User: The target is a MarR family winged helix-turn-helix transcriptional regulator: MPHTQLQFDNFIRLMEKNWSNAFQGLYLLFPRVERIAKNIDSHICKSMSERGLLTSDFHLITAIRRSKSSPPYELKPSELCNYMLFSWGGLTKAMKRLESKGIITRINCDDDKRICMIRLTEQGLDIVDQSVMELQNIQQQLLTGFTAEEIALLDKLLAKLLNNIESRQLP

The starting design is an 80-residue minibinder: SLKERAEKLEEEMEELVQELKEKSKSGLYAGEYKELAEALQDALDDFEEIKDGADEKDIGLYYFIVDLIKAREKEYDEAQ

A model of the two together, with the target as the first chain:
Amino acid sequence: MPHTQLQFDNFIRLMEKNWSNAFQGLYLLFPRVERIAKNIDSHICKSMSERGLLTSDFHLITAIRRSKSSPPYELKPSELCNYMLFSWGGLTKAMKRLESKGIITRINCDDDKRICMIRLTEQGLDIVDQSVMELQNIQQQLLTGFTAEEIALLDKLLAKLLNNIESRQLP
Amino acid sequence: SLKERAEKLEEEMEELVQELKEKSKSGLYAGEYKELAEALQDALDDFEEIKDGADEKDIGLYYFIVDLIKAREKEYDEAQ
Repeated sequence: MPHTQLQFDNFIRLMEKNWSNAFQGLYLLFPRVERIAKNIDSHICKSMSERGLLTSDFHLITAIRRSKSSPPYELKPSELCNYMLFSWGGLTKAMKRLESKGIITRINCDDDKRICMIRLTEQGLDIVDQSVMELQNIQQQLLTGFTAEEIALLDKLLAKLLNNIESRQLP
Repeated sequence: SLKERAEKLEEEMEELVQELKEKSKSGLYAGEYKELAEALQDALDDFEEIKDGADEKDIGLYYFIVDLIKAREKEYDEAQ
């Protein structure tokens, strides 16, 4: 995508030239964050598609992986509810896909025949660990030229903005 | 039997969908309840397609989804 590196510069130029009243009220950090997030999501999507999976699958299996400090890695419904970062659409399909591929399995409670937890299989753990390592390598490359101090400051400022967003109680 | 359990699960899903739809008609979290109702309706539609041949795994998966929806519903109920 070599031509996309100039698209944001063109966005700025056109906004300033043709829509200056809107441009004067614009904080450029917001469209930058949106574009950064889209590109990061595209990397995850590409990595998952090579495994026959979707981005929603990545979010689900990483939620299970981070639930415990040691195996088995498993979640009950209420715990998964707290960790979901994506829309509810496609959840059933994601769980079916992951189970059919042997990436997750179900754990029944002794007292209730209902499913109690979902658990990463050994294959699932390998996939999750490999996927995260791939993401880490991409992130390292994207941060080429940053100092440790710049990275720490950027993270701190983004955390502050995120806190402002999440602490507002919108209807 | 598996058939009886599948029918009971279907009834539970249908009742919960209606409960969420009713809650989605008004209030601070109307949109959130609507999203839950739509997600559960999608799951119910999928379950209805397979229920005649549903095995223990199928039934367990949909119960997990029901419990997940109820957990989020409870959070919205308590937030109001």

Where do they meet?

Advisor: Mostly along the binder's third helix. Its F64 and L68 cover a largely nonpolar target patch that includes P77, L80, L91, M95 and I118, while binder helices 2 and 3 gather around target W88. Charged target residues such as K96 and R114 line the edge. All structures and binding changes described here are computational predictions, not experimental observations.

User: What does L28V do in the first round?

Advisor: It is predicted to be neutral. Neither leucine nor the smaller valine makes lasting contact with the target from this binder loop, and the starting design remains the running best.

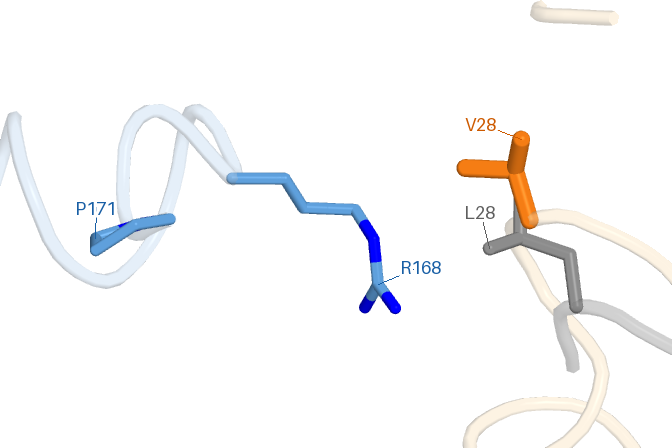
L28V near target R168 and P171, with the old side chain gray, the new one orange and target residues blue. Here and below, any dashes link polar atoms that lie close in one sampled model; the text goes by what most predictions agree on, which may be fewer bonds.

User: And D67E?

Advisor: Predicted binding is stronger, and the change is kept. On helix 3, either acid rests against target P77 and forms a salt bridge with target R114. Glutamate's extra reach may improve that pairing, though its partners are the same.

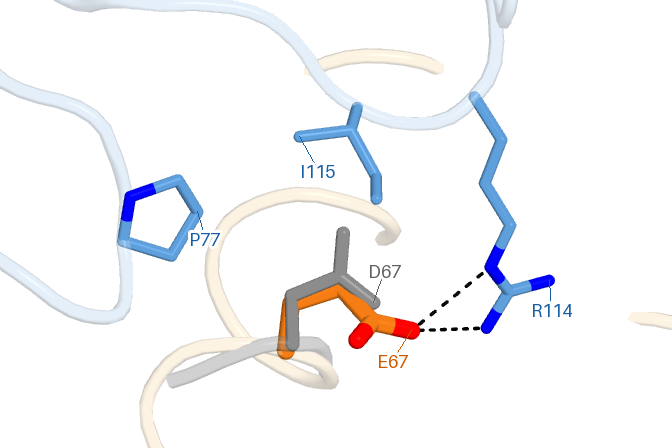
D67E beside target P77, R114 and I115.

User: What about F64L+L68Y?

Advisor: That is a large predicted loss, and the variant cannot be placed reliably on the target. Both original helix 3 residues sit in the nonpolar patch. Leucine may leave a gap where the ring was, and tyrosine may crowd its neighbors, but their effects cannot be separated.

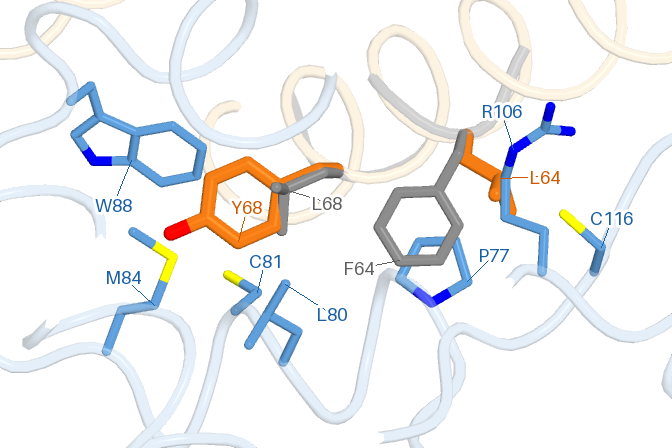
F64L+L68Y laid onto the earlier design's pose, with target P77, L80, C81 and W88.

User: How does L28Q+E67I fare?

Advisor: Computed binding goes down. I67 lies against target P77 and I115 but cannot form the salt bridge to R114, and Q28 gives up a faint contact with target R168. The missing charge is a plausible cause, though it is not tested alone.

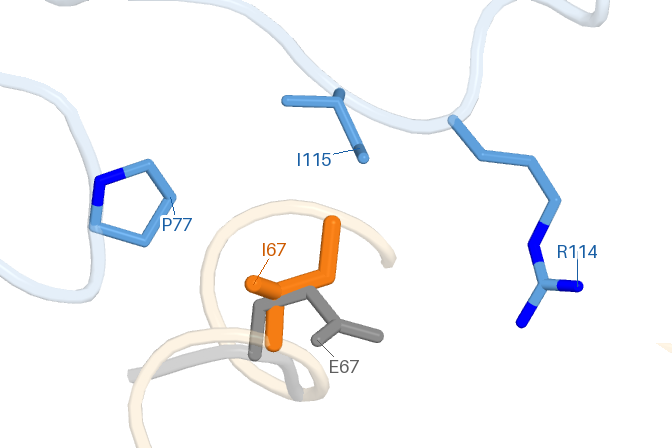
E67I with target P77, R114 and I115.

User: What happens with L28R?

Advisor: Predicted binding is essentially unchanged. Arginine replaces that faint contact with a hydrogen bond to the backbone of target R168, perhaps too exposed to water to add much. The binder keeps L28.

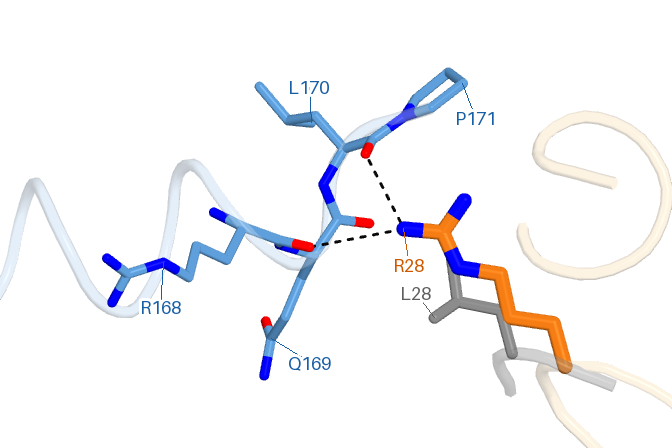
L28R near target R168, Q169, L170 and P171.

User: And L36A?

Advisor: Computed binding holds level, so the running best stands. Trimming this helix 2 leucine removes its contact with target W88, and binder I69 loses touch with that ring too. Those contacts appear dispensable here.

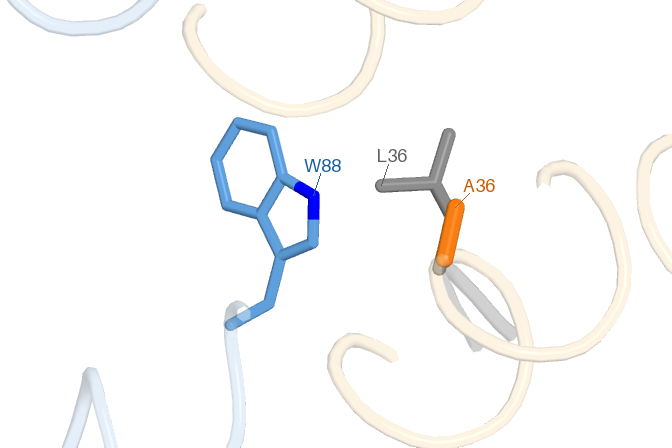
L36A beside target W88.

User: What comes of D42E+E75K?

Advisor: A predicted gain, and both are carried forward. On helix 2, D42 has no stable partner, whereas E42 hydrogen-bonds to the backbone of target G90. On helix 3, E75 only grazes target C81 and N82, whereas K75 hydrogen-bonds to N82. Binder D46 also gains a salt bridge with target K96. Longer side chains may bring these polar groups within reach, but neither change can take sole credit.

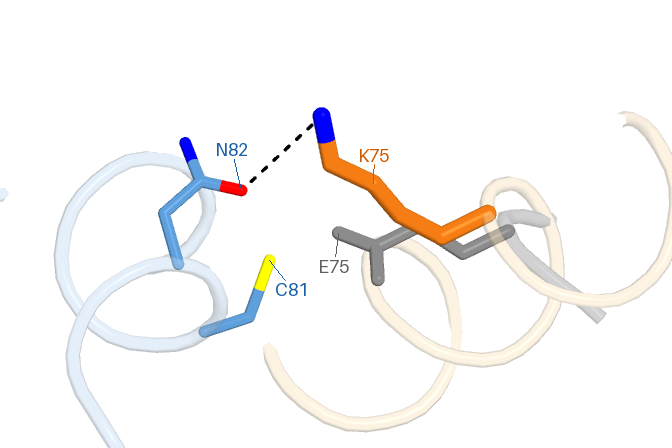
E75K with target C81 and N82.

User: How about Y63K+E67D?

Advisor: Computed binding goes up, making this the running best. On helix 3, Y63 leans on target R114, while K63 has no lasting partner. D67 still touches target P77, but the salt bridges from binder positions 67 and 12 to R114 disappear. Meanwhile, binder E56 meets target D110, and binder L61 meets target R106. Since glutamate is favored earlier, the preference at 67 may depend on its neighbors, or Y63K may outweigh a cost of reverting.

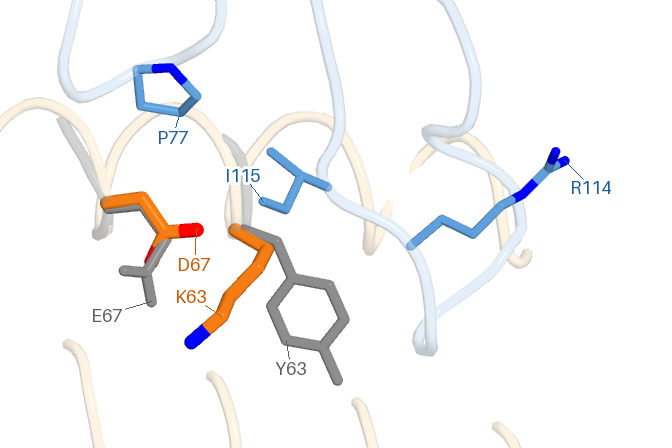
Y63K+E67D near target P77, R114 and I115.

User: What does L36H+D46E do?

Advisor: Predicted binding is much weaker. H36 still contacts target W88. Further along helix 2, D46 sits against target T92 and pairs with K96, whereas E46 only brushes them and K93. Acid length may matter here, although the more polar histidine could also contribute.

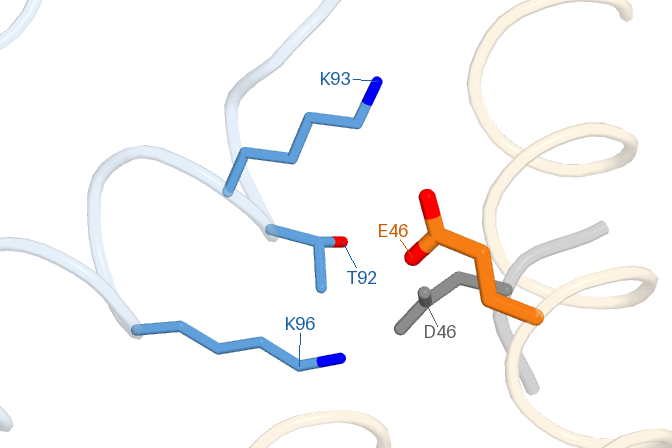
D46E beside target T92, K93 and K96.

User: And L36M alone?

Advisor: It is predicted to be strongly deleterious. Methionine loses the contact with target W88, and salt bridges from binder R5 to target D112 and binder E32 to target R168 vanish. Alanine also loses W88 without penalty, in an earlier design, so that contact alone does not explain the result.

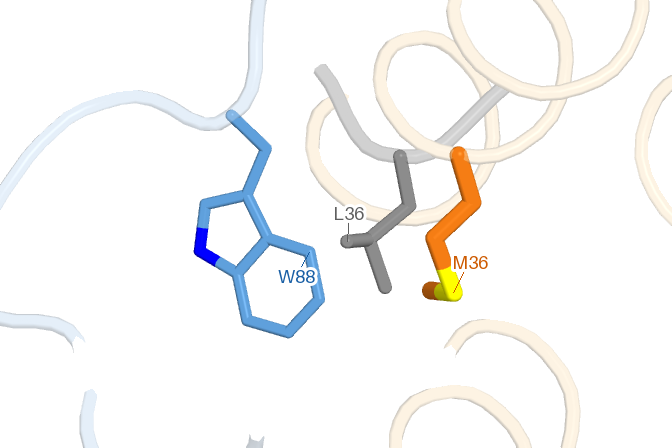
L36M next to target W88.

User: Where does E35V+E42R lead?

Advisor: To a large predicted loss. Helix 2's E35 lies against target W88 and hydrogen-bonds to its backbone, while valine cannot make that side-chain bond and hardly reaches W88. R42 loses the bond to target G90 and only skims G89. This stretch of backbone may favor acidic hydrogen-bond acceptors, though neither change is isolated.

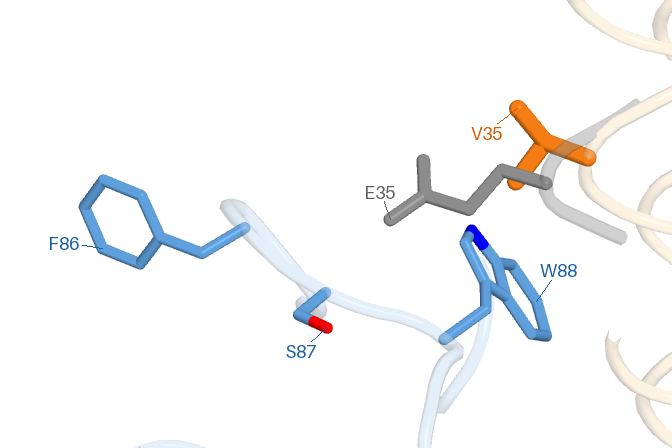
E35V with target F86, S87 and W88.

User: What about L36W+D46R?

Advisor: Computed binding drops sharply. Despite its size, W36 makes only glancing contact with target W88. R46 replaces a salt bridge with a positive charge close to target K93 and K96. Repulsion is a reasonable inference, possibly compounded by a poorly fitting tryptophan.

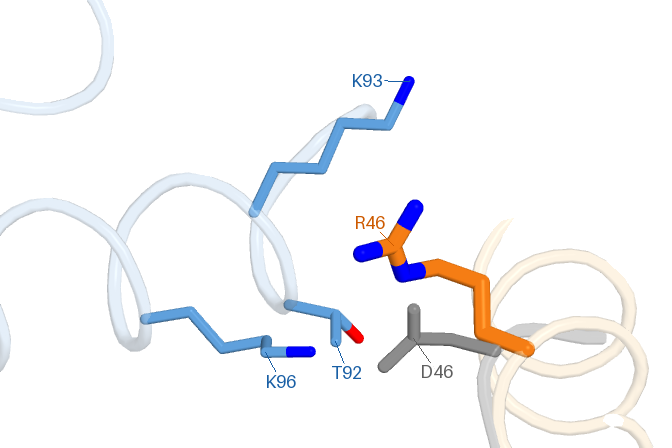
D46R near target T92, K93 and K96.

User: How does E56N+G60I turn out?

Advisor: Predicted binding is far weaker. On helix 3, N56 loses the contact with target D110, and I60, like glycine, only grazes the region around target R106. Binder D46 also separates from target T92 and K96. Added bulk may shift the binder, but the contacts leave the cause unclear.

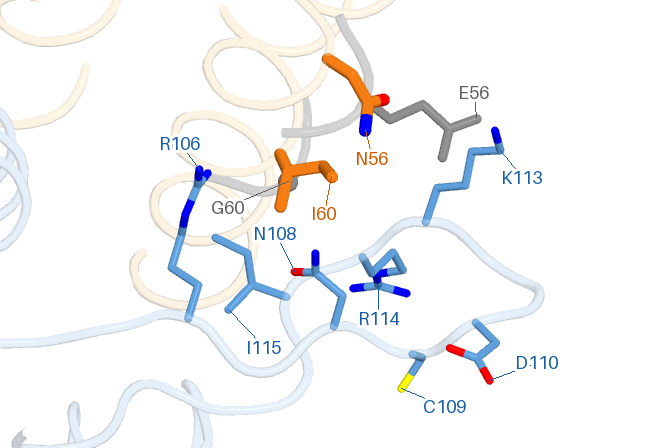
E56N+G60I with target R106, N108, C109 and D110.

User: And I65Q?

Advisor: This single change brings a large predicted loss. Helix 3's I65 nestles against target T92 and M95, whereas glutamine hydrogen-bonds to T92 and leaves M95. Binder E35 also loses its bond to target W88. The position seems to need nonpolar packing, for which a new hydrogen bond is a poor substitute.

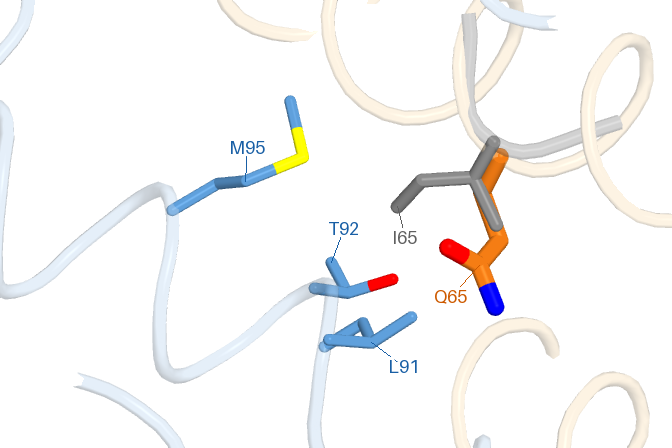
I65Q beside target L91, T92 and M95.

User: What does R72Q do?

Advisor: It is predicted to be deleterious. From helix 3, arginine hydrogen-bonds to the backbone of target C81 and M84. Glutamine keeps the contact with target W88 but loses those bonds, probably because it is too short.

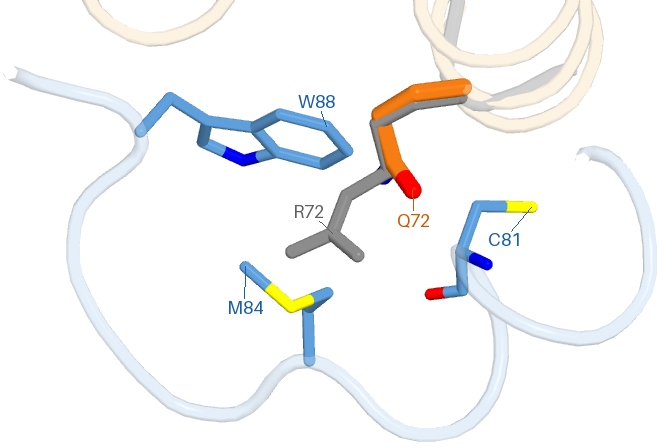
R72Q with target C81, M84 and W88.

User: How about L28R+K57R?

Advisor: Computed binding goes down. Position 28 trades target R168 for Q169. On helix 3, R57 keeps lysine's salt bridge to target E99 and backbone hydrogen bond with target R106, but brings its charge close to R106. With L28R neutral earlier, that repulsion is a suspect, although the running best has since changed.

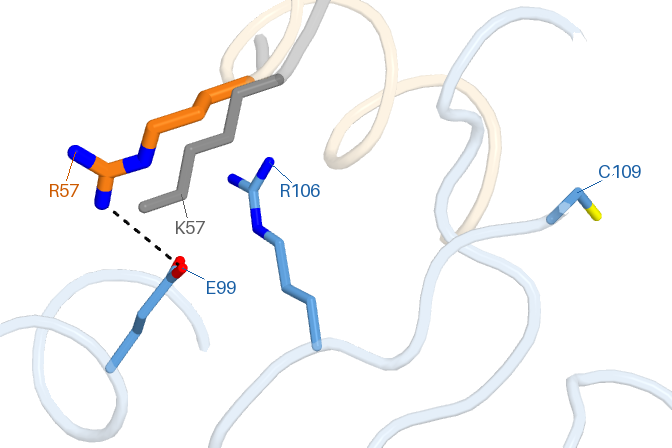
K57R near target E99, R106 and C109.

User: And Y62N+L68V?

Advisor: Predicted binding is much weaker, with no dependable bound arrangement. In the running best, helix 3's Y62 hydrogen-bonds to target K96, and L68 fits among target P77, L80, C81, W88 and L91. Both replacements are shorter and may fail to reach, but either could be responsible.

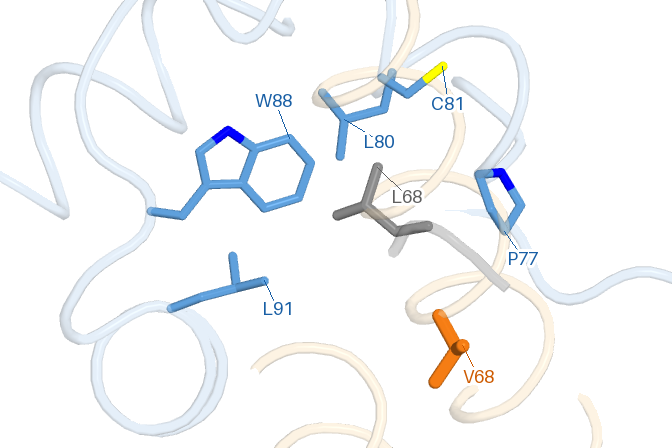
L68V laid onto the earlier design's pose, with target P77, L80, C81, W88 and L91.

User: Which design is best overall?

Advisor: The one from round eight, with far stronger predicted binding than the start. It carries D42E+Y63K+E75K, with position 67 back at aspartate: SLKERAEKLEEEMEELVQELKEKSKSGLYAGEYKELAEALQEALDDFEEIKDGADEKDIGLYKFIVDLIKAREKKYDEAQ

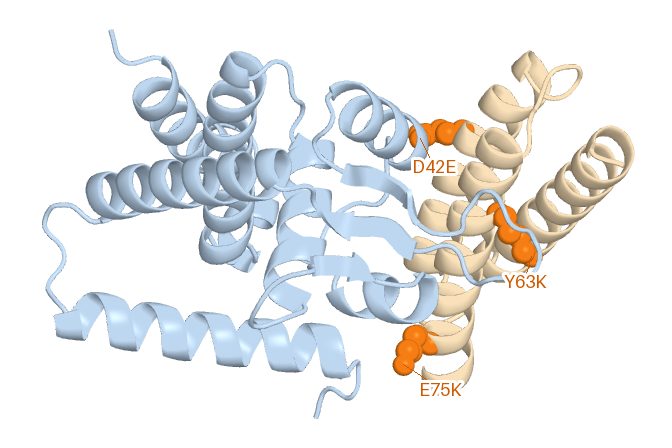
The final complex, with the target pale blue, the binder pale orange and side chains that differ from the start as orange spheres.

User: What does this target want from a binder?

Advisor: The predictions favor a nonpolar face on binder helix 3, with F64, I65 and L68 covering the target surface around P77, L80, T92 and M95. The evidence is cleanest for I65, since the other two change only in pairs. Beside that face, they favor a long hydrogen-bond donor, binder R72, reaching the target backbone.

On binder helix 2, they favor acids: E35 and E42 for the backbone of target W88 and G90, and D46 for target K96. Binder K63 and K75 belong to favorable pairs of changes, though neither holds a steady contact in the final complex.

Binder position 28 tolerates valine or arginine, and 36 tolerates alanine in an early design. The predictions argue against methionine at 36 and glutamine at 65 or 72. Less directly, they argue against resizing binder 64 or 68, adding bulk at 60, and crowding positive charge against target K93, K96 or R106.